Client: The target is a PTS EIIB type-3 domain-containing protein from Bacillota, and the binder is a small designed protein.
Target sequence: MKILLACNLGMSTSLLVEKIKEEAKKKNIDAEVDAVPFDKVALSVNQTDILLLGPQVRYLVNKFKDQFGDKIPVIEAMNMSDYALLKADNILRDAMDLYNKKK
Starting binder sequence, the first parent: GEDRREFRRLIEELFDATEEFNRMVEEGRGGDREAIRDYFRRYSRLLQRLLRLLRRRRREGEEVPEFYDAAIADAIIFMLRMARILRRR

Here is the predicted structure of the unmutated complex.
């Protein structure tokens, strides 16, 4: 599966991508994890199962659900505290819970 | 403890300001140079508070979690992006 993070990109995003990859390995989840600037999401939608928005672009959740919801099963904003403290286990858990509900 | 709560308040303020700025630009108000200058000043003050928090932890010999450095780097990156917008004609 593919997990895509969309935000302003920076050091927090880079570290978080790496930590989510590590958590997925620990849980035996075969996941490709990547990040893009929030204004470039449209270029990646055809291959994305889970789109996670950074807290800086949380206001785009409904817009992206309207635009991409028929192609991306899960579109959600990350919890601000989890993002800020790099809590990849919480972020991955919440994303997977939503993804499994869509089955 | 108290340093983690202060960090959390500062980073929440930074994310709220960033969301406001991104929404302003998305709504077509990215040409409002006075508003951009105000966001830049707000970010600068928040970055100074983060740096003071970091200096205090170092003076007290405390471990500095990596999310402190990440937050400071993010604030600097975003301020540089705002500065670039202010220089455009």
Nothing here is measured in a laboratory: a structure prediction model supplies the structures, and its own rating of the interface decides how each edit is called. The first variant carries p.Arg8Lys, p.Phe15Ile, p.Asp16Ala and p.Glu26Met, all on the binder's helix 1. How does it fare?

Consultant: It comes out far behind the parent in the prediction, so the parent stays. In the parent, binder Phe15 packs against target Pro55, Gln56, Met80, Tyr83 and Ala84, while Asp16 forms a salt bridge with target Arg58. Arg8 hydrogen-bonds to target Ser81, and Glu26 pairs with target Lys63 beside Tyr59. The variant has no docked pose the model trusts, so its new contacts can't be read. A likely factor is the loss of two negative charges that face positive target residues, though four edits together assign no blame.

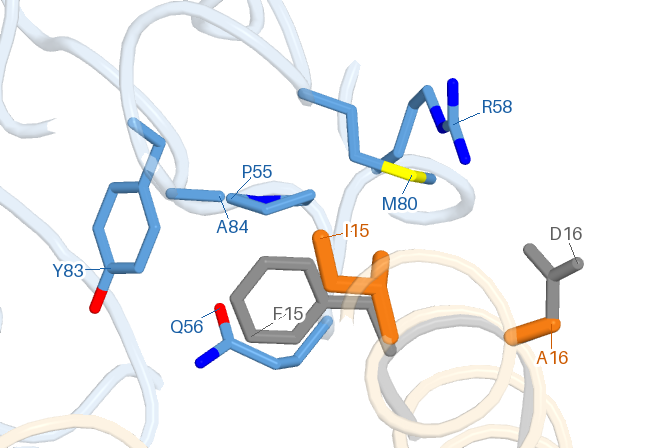
Close-up of p.Phe15Ile and p.Asp16Ala laid onto the earlier design's pose, with the old side chains gray, the new ones orange, and target residues including Arg58, Met80 and Tyr83 blue. In every panel, a dashed line is a polar contact in that particular model; the text follows the consensus of the predictions, so the two can differ.

Client: Next, p.Arg23Gln on helix 1 with p.Ala71Gln on helix 3?

Consultant: Far behind again in the prediction, and the parent is unchanged. Arg23 lies against target Tyr59, and Ala71 only grazes target Ser12. Neither contact looks large enough to explain such a drop. Gln71 is bulkier than alanine and may crowd its surroundings, but that is a guess, since the model finds no reliable docking for the pair.

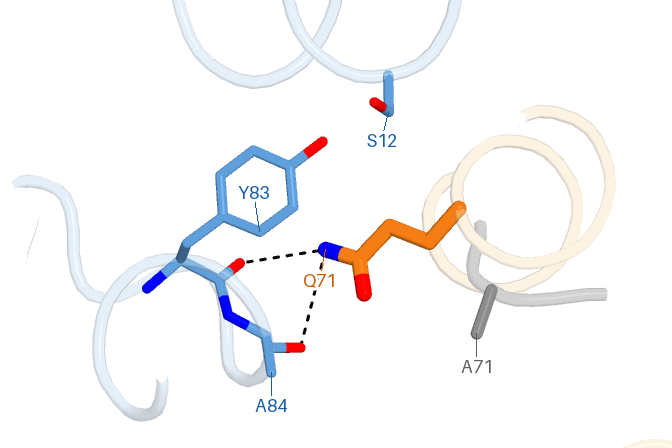
Close-up of p.Ala71Gln near target Ser12, Tyr83 and Ala84.

Client: What about four edits on helix 1: p.Ile11Tyr, p.Glu12Tyr, p.Asn22Gln and p.Glu26Phe?

Consultant: This variant falls far behind in the prediction, leaving the parent in place. Ile11 packs on target Ala84 and Glu12 on target Met80. Asn22 is busier: it hydrogen-bonds to target Asn8 and to the backbone of Gln56, its own backbone bonds to Tyr59, and it touches Phe38. Glu26 again supplies the salt bridge to target Lys63. Phenylalanine can't replace that charge, which may contribute, but with no dependable pose the four effects stay tangled.

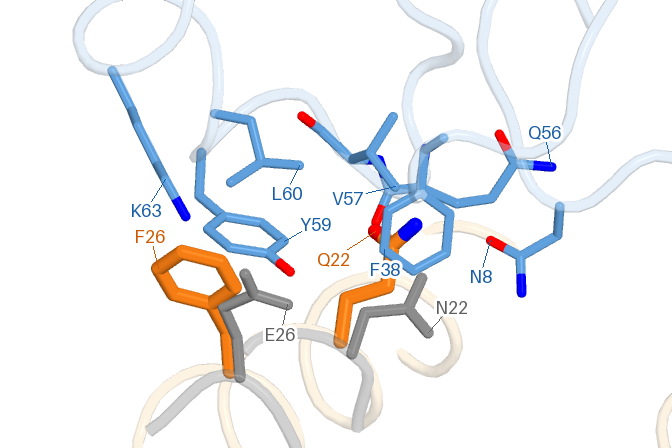
Close-up of p.Asn22Gln and p.Glu26Phe laid onto the earlier design's pose, near target Asn8, Gln56, Tyr59 and Lys63.

Client: And p.Ala71Gln paired with p.Ala73His, both on helix 3?

Consultant: The pair comes out far behind in the prediction, and neither edit is kept. Ala73 sits against target Met11, and Ala71 is at the edge of target Ser12. Histidine is much larger than alanine, so it may not fit where helix 3 runs close to the target. The model offers no convincing pose to test that idea.

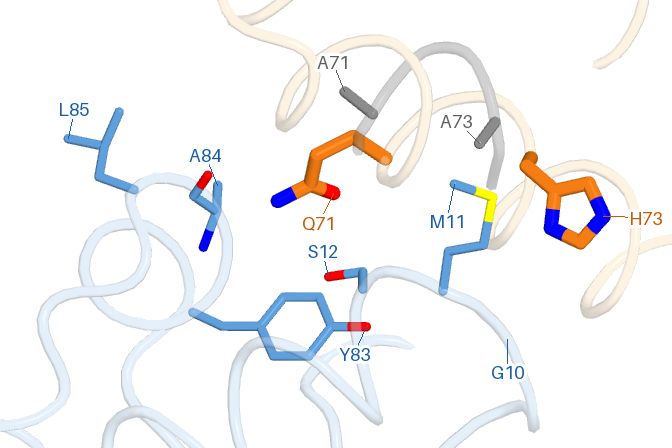
Close-up of p.Ala71Gln and p.Ala73His near target Met11, Ser12, Tyr83 and Ala84.

Client: Then p.Glu12Ser on helix 1 and p.Phe67Tyr on helix 3?

Consultant: Far behind the parent, by the prediction. Glu12 lies along target Met80, and Phe67 packs on target Leu85 and Leu86. Tyrosine keeps the ring but brings a polar hydroxyl to a greasy pair of leucines, which could hurt. Serine is also too short to cover Met80 as glutamate does, so either edit might be responsible. The docking is no longer trusted, and the parent stands.

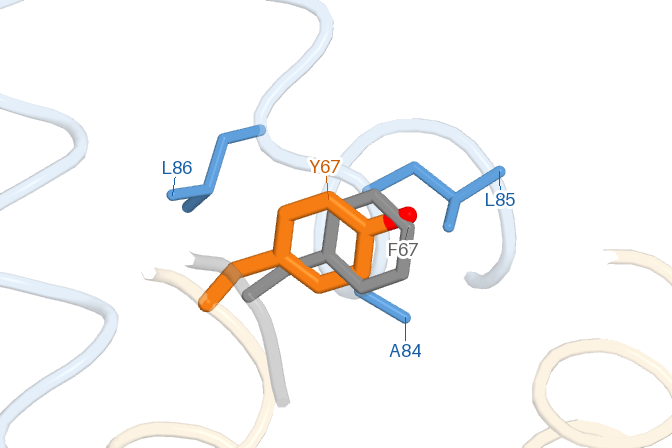
Close-up of p.Phe67Tyr near target Ala84, Leu85 and Leu86.

Client: How does p.Phe7Arg on helix 1 do, together with p.Glu66Leu on helix 3?

Consultant: It lands far behind in the prediction, so nothing carries over. Phe7 packs on target Leu85. Glu66 touches target Leu15 and Leu86 while making a salt bridge with target Lys19. The edits put a charge where the contact was greasy and a greasy side chain where there was a charge pair. That double mismatch is a reasonable suspect, although no confident docking remains to show it.

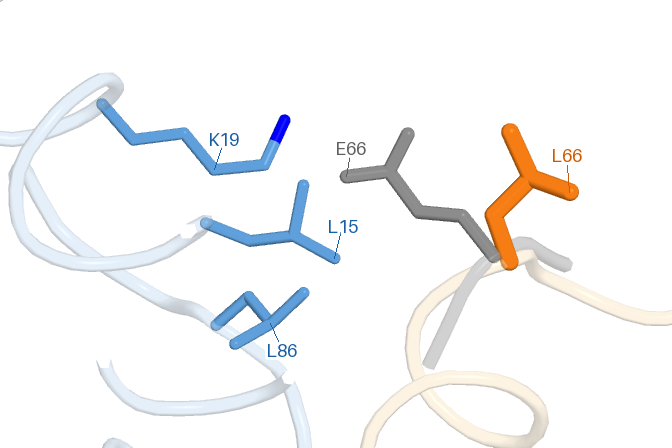
Close-up of p.Glu66Leu laid onto the earlier design's pose, near target Leu15, Lys19 and Leu86.

Client: Now p.Phe67Ala with p.Ala71Gln, both on helix 3?

Consultant: This one comes out plainly ahead in the prediction, and both edits carry forward into a new parent. Ala67 still touches target Leu85 and Leu86 despite its small size. Gln71 now packs on target Ala84, and its side chain hydrogen-bonds to the backbone of Tyr83 and Ala84. Arg81's bond to the backbone of target Leu9 disappears. Gln71 did not help beside Phe67 in the earlier variants, so the smaller Ala67 may give it room, but neither edit is tested alone.

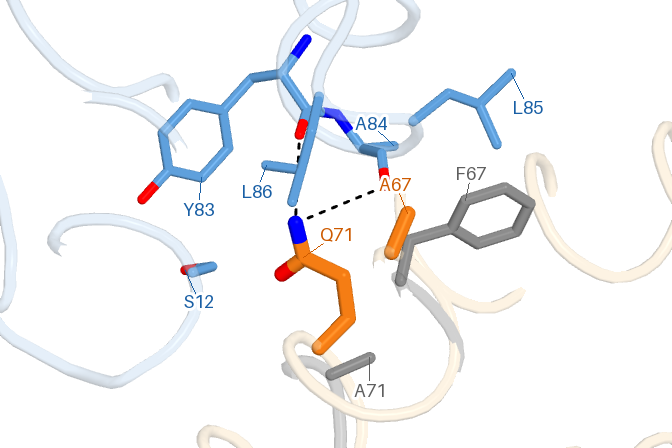
Close-up of p.Phe67Ala and p.Ala71Gln near target Ser12, Tyr83, Ala84, Leu85 and Leu86.

Client: On that parent, p.Phe15Val on helix 1 and p.Asp74Gln on helix 3?

Consultant: Far behind in the prediction; the parent holds. Asp74 is a hub: its side chain hydrogen-bonds to the backbone of target Met11 and Ser12 and to Ser12's side chain, and it packs on Gly10 and Met11. Phe15 fills the patch around target Met80 and Tyr83. Valine is far smaller than phenylalanine and probably leaves part of that patch uncovered. With both sites changed and no trusted pose, the shares can't be separated.

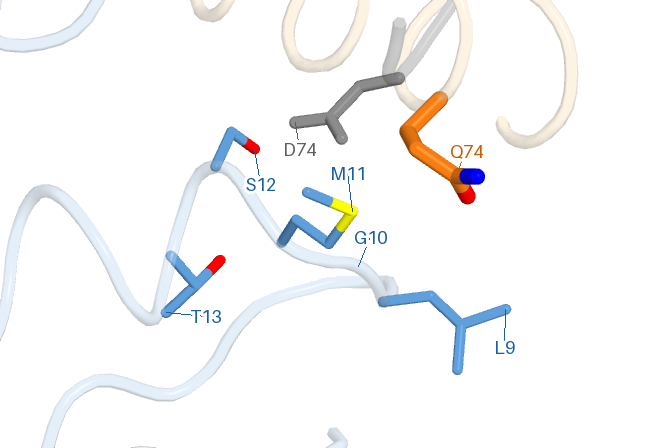
Close-up of p.Asp74Gln near target Gly10, Met11, Ser12 and Thr13.

Client: What of p.Glu19Asn on helix 1 with p.Leu80Arg on helix 3?

Consultant: The variant is plainly ahead in the prediction and becomes the parent, with both edits kept. Glu19 had a salt bridge to target Arg58 and a side-chain bond to the backbone of Tyr59. Asn19 gives up the salt bridge, yet its side chain bonds to the backbone of both Arg58 and Tyr59, and its own backbone bonds to that of Gln56. Position 80 has no steady target contact before or after. Asparagine's uncharged polar group may simply suit exposed backbone, although Ala73 loses its touch on target Met11 and Arg80's part is unknown.

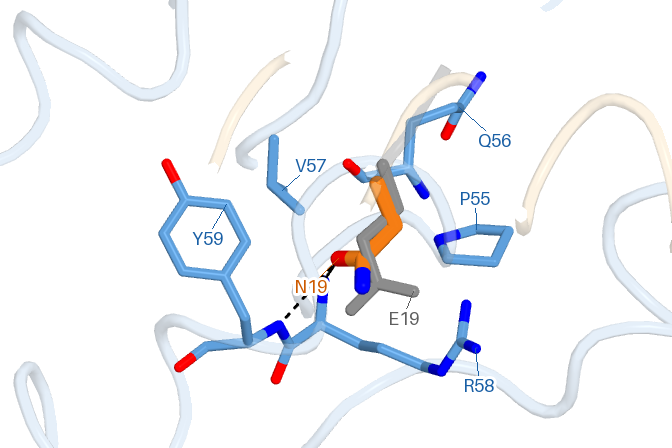
Close-up of p.Glu19Asn near target Gln56, Arg58 and Tyr59.

Client: And p.Arg4Met with p.Asn22Phe, both on helix 1?

Consultant: Level with the parent in the prediction, so neither edit is adopted. Met4 loses Arg4's contact with target Leu85. Phe22 gives up the hydrogen bonds to target Gln56 and Tyr59 but packs on Asn8, Phe38, Val57 and Tyr59. Gained greasy contact may roughly offset the lost polar bonds.

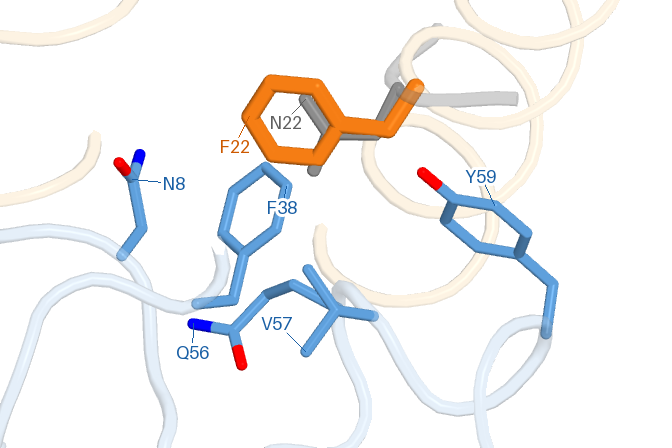
Close-up of p.Asn22Phe near target Asn8, Phe38, Val57 and Tyr59.

Client: Same helix, p.Arg4Glu and p.Arg23Gln?

Consultant: Plainly ahead in the prediction, and both edits join the parent. Glu4 still packs on target Leu85, and Gln23 still lies on target Tyr59, so the listed contacts barely explain the gain. In the starting design, Arg4 sat close to target Lys87, another positive charge. Removing that repulsion is a plausible reason, though no new salt bridge appears. Notice that p.Arg23Gln also belonged to a variant that fell far behind, so its company matters.

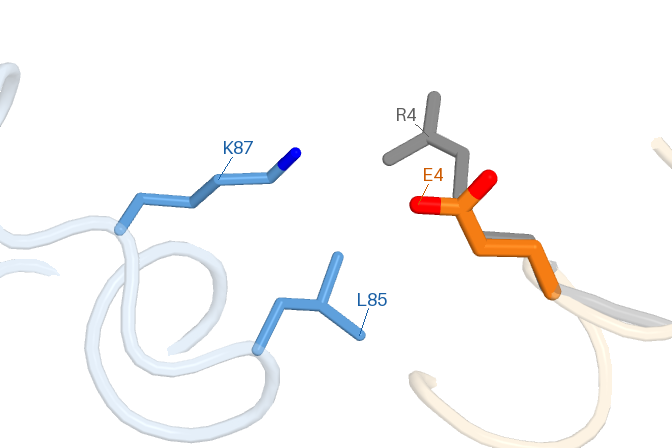
Close-up of p.Arg4Glu near target Leu85 and Lys87.

Client: Next, p.Ile11Asn and p.Glu12His on helix 1, with p.Ala70Val and p.Asp74Glu on helix 3?

Consultant: Far behind in the prediction, and the parent remains. Ile11 packs on target Ala84, and Glu12 touches Met80 and bonds to the backbone of Ser81. Ala70 nestles against target Met11 and Ser12, close to Asp74's bonds with the same residues. Swapping greasy Ile11 for polar asparagine probably weakens its contact, but no reliable pose survives to rank the four edits.

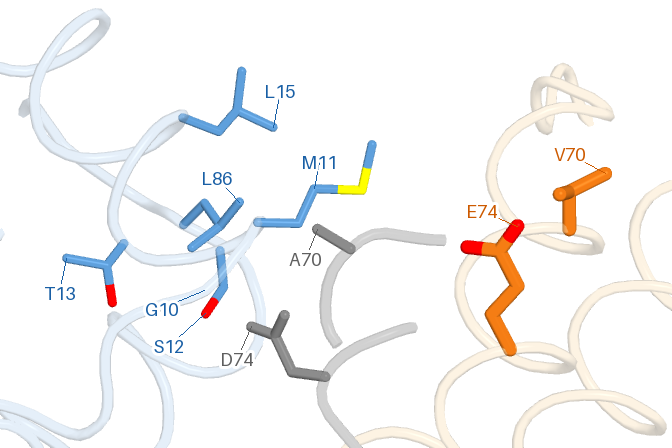
Close-up of p.Ala70Val and p.Asp74Glu laid onto the earlier design's pose, near target Gly10, Met11, Ser12 and Leu15.

Client: Then p.Asp16Ser and p.Asn19Ser on helix 1?

Consultant: Plainly behind in the prediction, though not a collapse; the parent is retained. Ser16 has no salt bridge to target Arg58 and just brushes Met80. Ser19 keeps only its packing on target Gln56, losing the hydrogen bonds to Gln56, Arg58 and Tyr59. Glu26 also loses its packing on Tyr59. Serine's short, uncharged side chain can't replace Asp16's charge, which likely costs something, but both positions lose contacts at once.

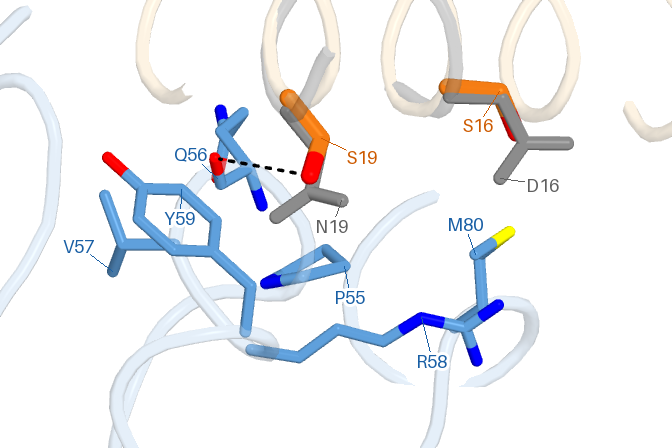
Close-up of p.Asp16Ser and p.Asn19Ser near target Gln56, Arg58, Tyr59 and Met80.

Client: What about p.Phe7Tyr and p.Val25Glu on helix 1, p.Arg37Leu on helix 2 and p.Asp69Arg on helix 3?

Consultant: The variant comes out plainly ahead in the prediction, and all four edits enter the parent. Tyr7 keeps the packing on target Leu85, adds Ala84, and its side chain hydrogen-bonds to Ala84's backbone. Gln71 loses its own bond to that backbone. The other three positions have no steady target contact either way. Tyrosine's aromatic ring plus a polar hydroxyl offers a natural explanation, but the remaining edits could still matter within the binder.

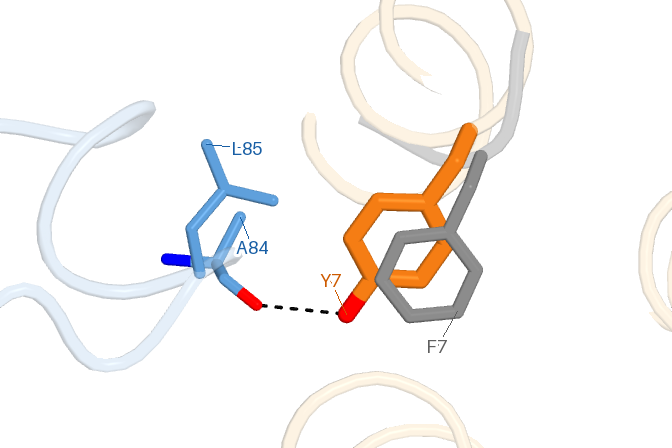
Close-up of p.Phe7Tyr near target Ala84 and Leu85.

Client: And p.Phe15Lys on helix 1 with p.Asp74Leu on helix 3?

Consultant: Far behind in the prediction, so the parent stays. Phe15's broad packing and Asp74's hydrogen bonds to target Met11 and Ser12 are both at stake. Leucine can't make side-chain hydrogen bonds, which probably hurts, and lysine puts a charge into a largely greasy patch. The model gives no dependable pose, leaving the two losses unseparated.

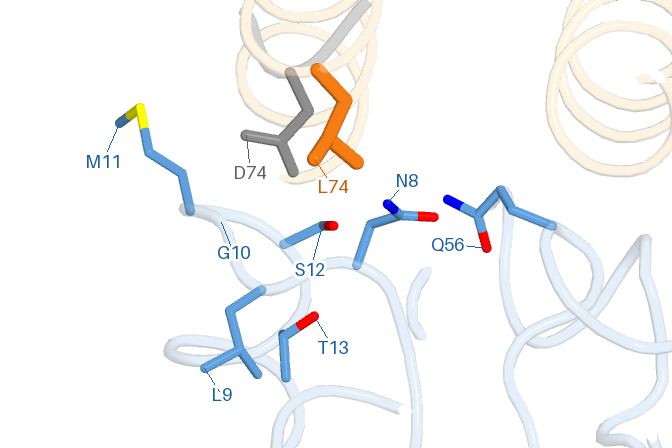
Close-up of p.Asp74Leu laid onto the earlier design's pose, near target Gly10, Met11, Ser12 and Thr13.

Client: How about p.Glu26Lys on helix 1 with p.Glu66Arg, p.Ala67Lys and p.Ala70Met on helix 3?

Consultant: It drops far behind in the prediction, and none of the four is kept. Glu26 and Glu66 hold salt bridges to target Lys63 and Lys19. Reversing both charges would set positive against positive, the likeliest problem. Ala67, on target Leu85 and Leu86, and Ala70, on Met11 and Ser12, also become much larger, so blame can't be confined to charge. Again, no pose is trusted.

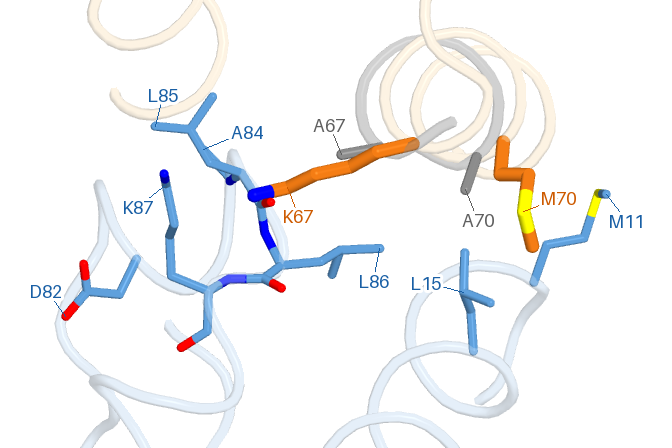
Close-up of p.Ala67Lys and p.Ala70Met laid onto the earlier design's pose, near target Met11, Leu15, Leu85 and Leu86.

Client: Two subtler edits: p.Glu12Asp on helix 1 and p.Asp74Glu on helix 3?

Consultant: Far behind in the prediction, even though both charges are preserved; the parent stands. Asp12 still packs on target Met80. Glu74 keeps a hydrogen bond to Ser12 and its contact with Gly10, but loses the bonds to the backbone of Met11 and Ser12. Glutamate is longer than aspartate, so it may fit those bonds less well. The contact losses point towards position 74 without proving it.

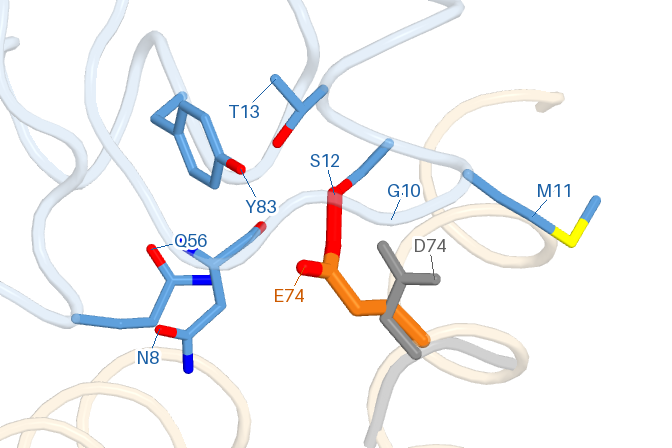
Close-up of p.Asp74Glu near target Gly10, Met11 and Ser12.

Client: And p.Glu12Met on helix 1 with p.Ala35Lys on helix 2?

Consultant: Level with the parent in the prediction, so neither edit is adopted. Met12 packs on target Met80 and also reaches Ser81, while position 35 has no steady target contact. Asn22 loses its hydrogen bond to target Asn8. Methionine is long and greasy enough to cover Met80, which may be why losing glutamate's charge costs so little here.

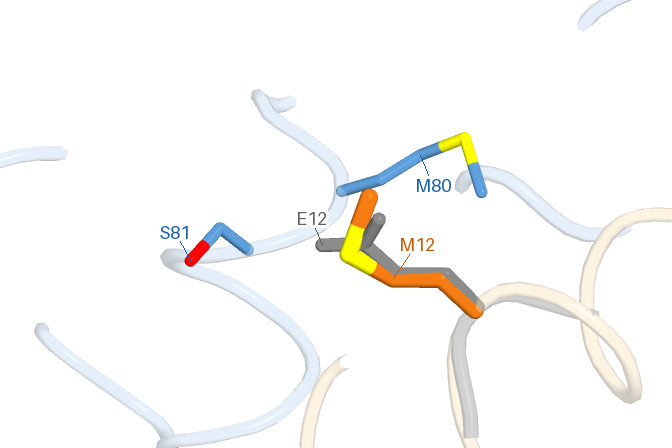
Close-up of p.Glu12Met near target Met80 and Ser81.

Client: Which design is the overall best, then?

Consultant: The parent left standing, which the prediction places far ahead of the starting design. It carries p.Arg4Glu, p.Phe7Tyr, p.Glu19Asn, p.Arg23Gln, p.Val25Glu, p.Arg37Leu, p.Phe67Ala, p.Asp69Arg, p.Ala71Gln and p.Leu80Arg.
Final binder sequence: GEDEREYRRLIEELFDATNEFNQMEEEGRGGDREAILDYFRRYSRLLQRLLRLLRRRRREGEEVPEAYRAQIADAIIFMRRMARILRRR

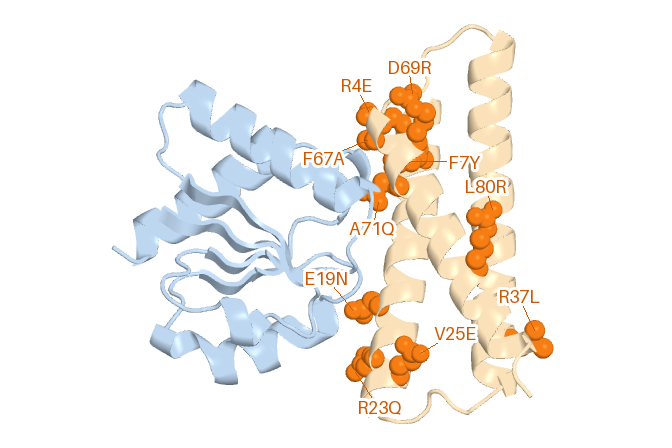
The whole final complex, with the target pale blue, the binder pale orange, and the side chains that differ from the start as orange spheres.

Client: What does this target want from a binder?

Consultant: The predictions favor two helices with distinct jobs. On helix 1, keep an aromatic at position 7 for target Leu85, with tyrosine the best seen, and a large one at 15 for the patch around Met80 and Tyr83. Every replacement of Phe15 sits in a variant that falls far behind, always in company. Keep Ile11 on Ala84, and something long enough at 12 to cover Met80: glutamate or methionine.

Negative charge belongs at 16, 26 and 66, facing target Arg58, Lys63 and Lys19. Variants that remove or reverse those charges all fall behind, though never as single edits. Position 19 is different: asparagine, bonding to the backbone, does well without a charge. Position 22 tolerates phenylalanine about as well as asparagine.

On helix 3, the predictions favor aspartate at 74 for target Met11 and Ser12; even glutamate appears only in variants that fall far behind. Small alanines at 67 and 70 suit the close approach, and glutamine at 71 does well only alongside Ala67. Avoid bulk at 70 and 73, positive charge near target Lys19, Lys63 or Lys87, and charged side chains in the greasy patches at 7, 15 and 67. Most of these edits were tried in groups, so treat each lesson as a strong hint to test singly.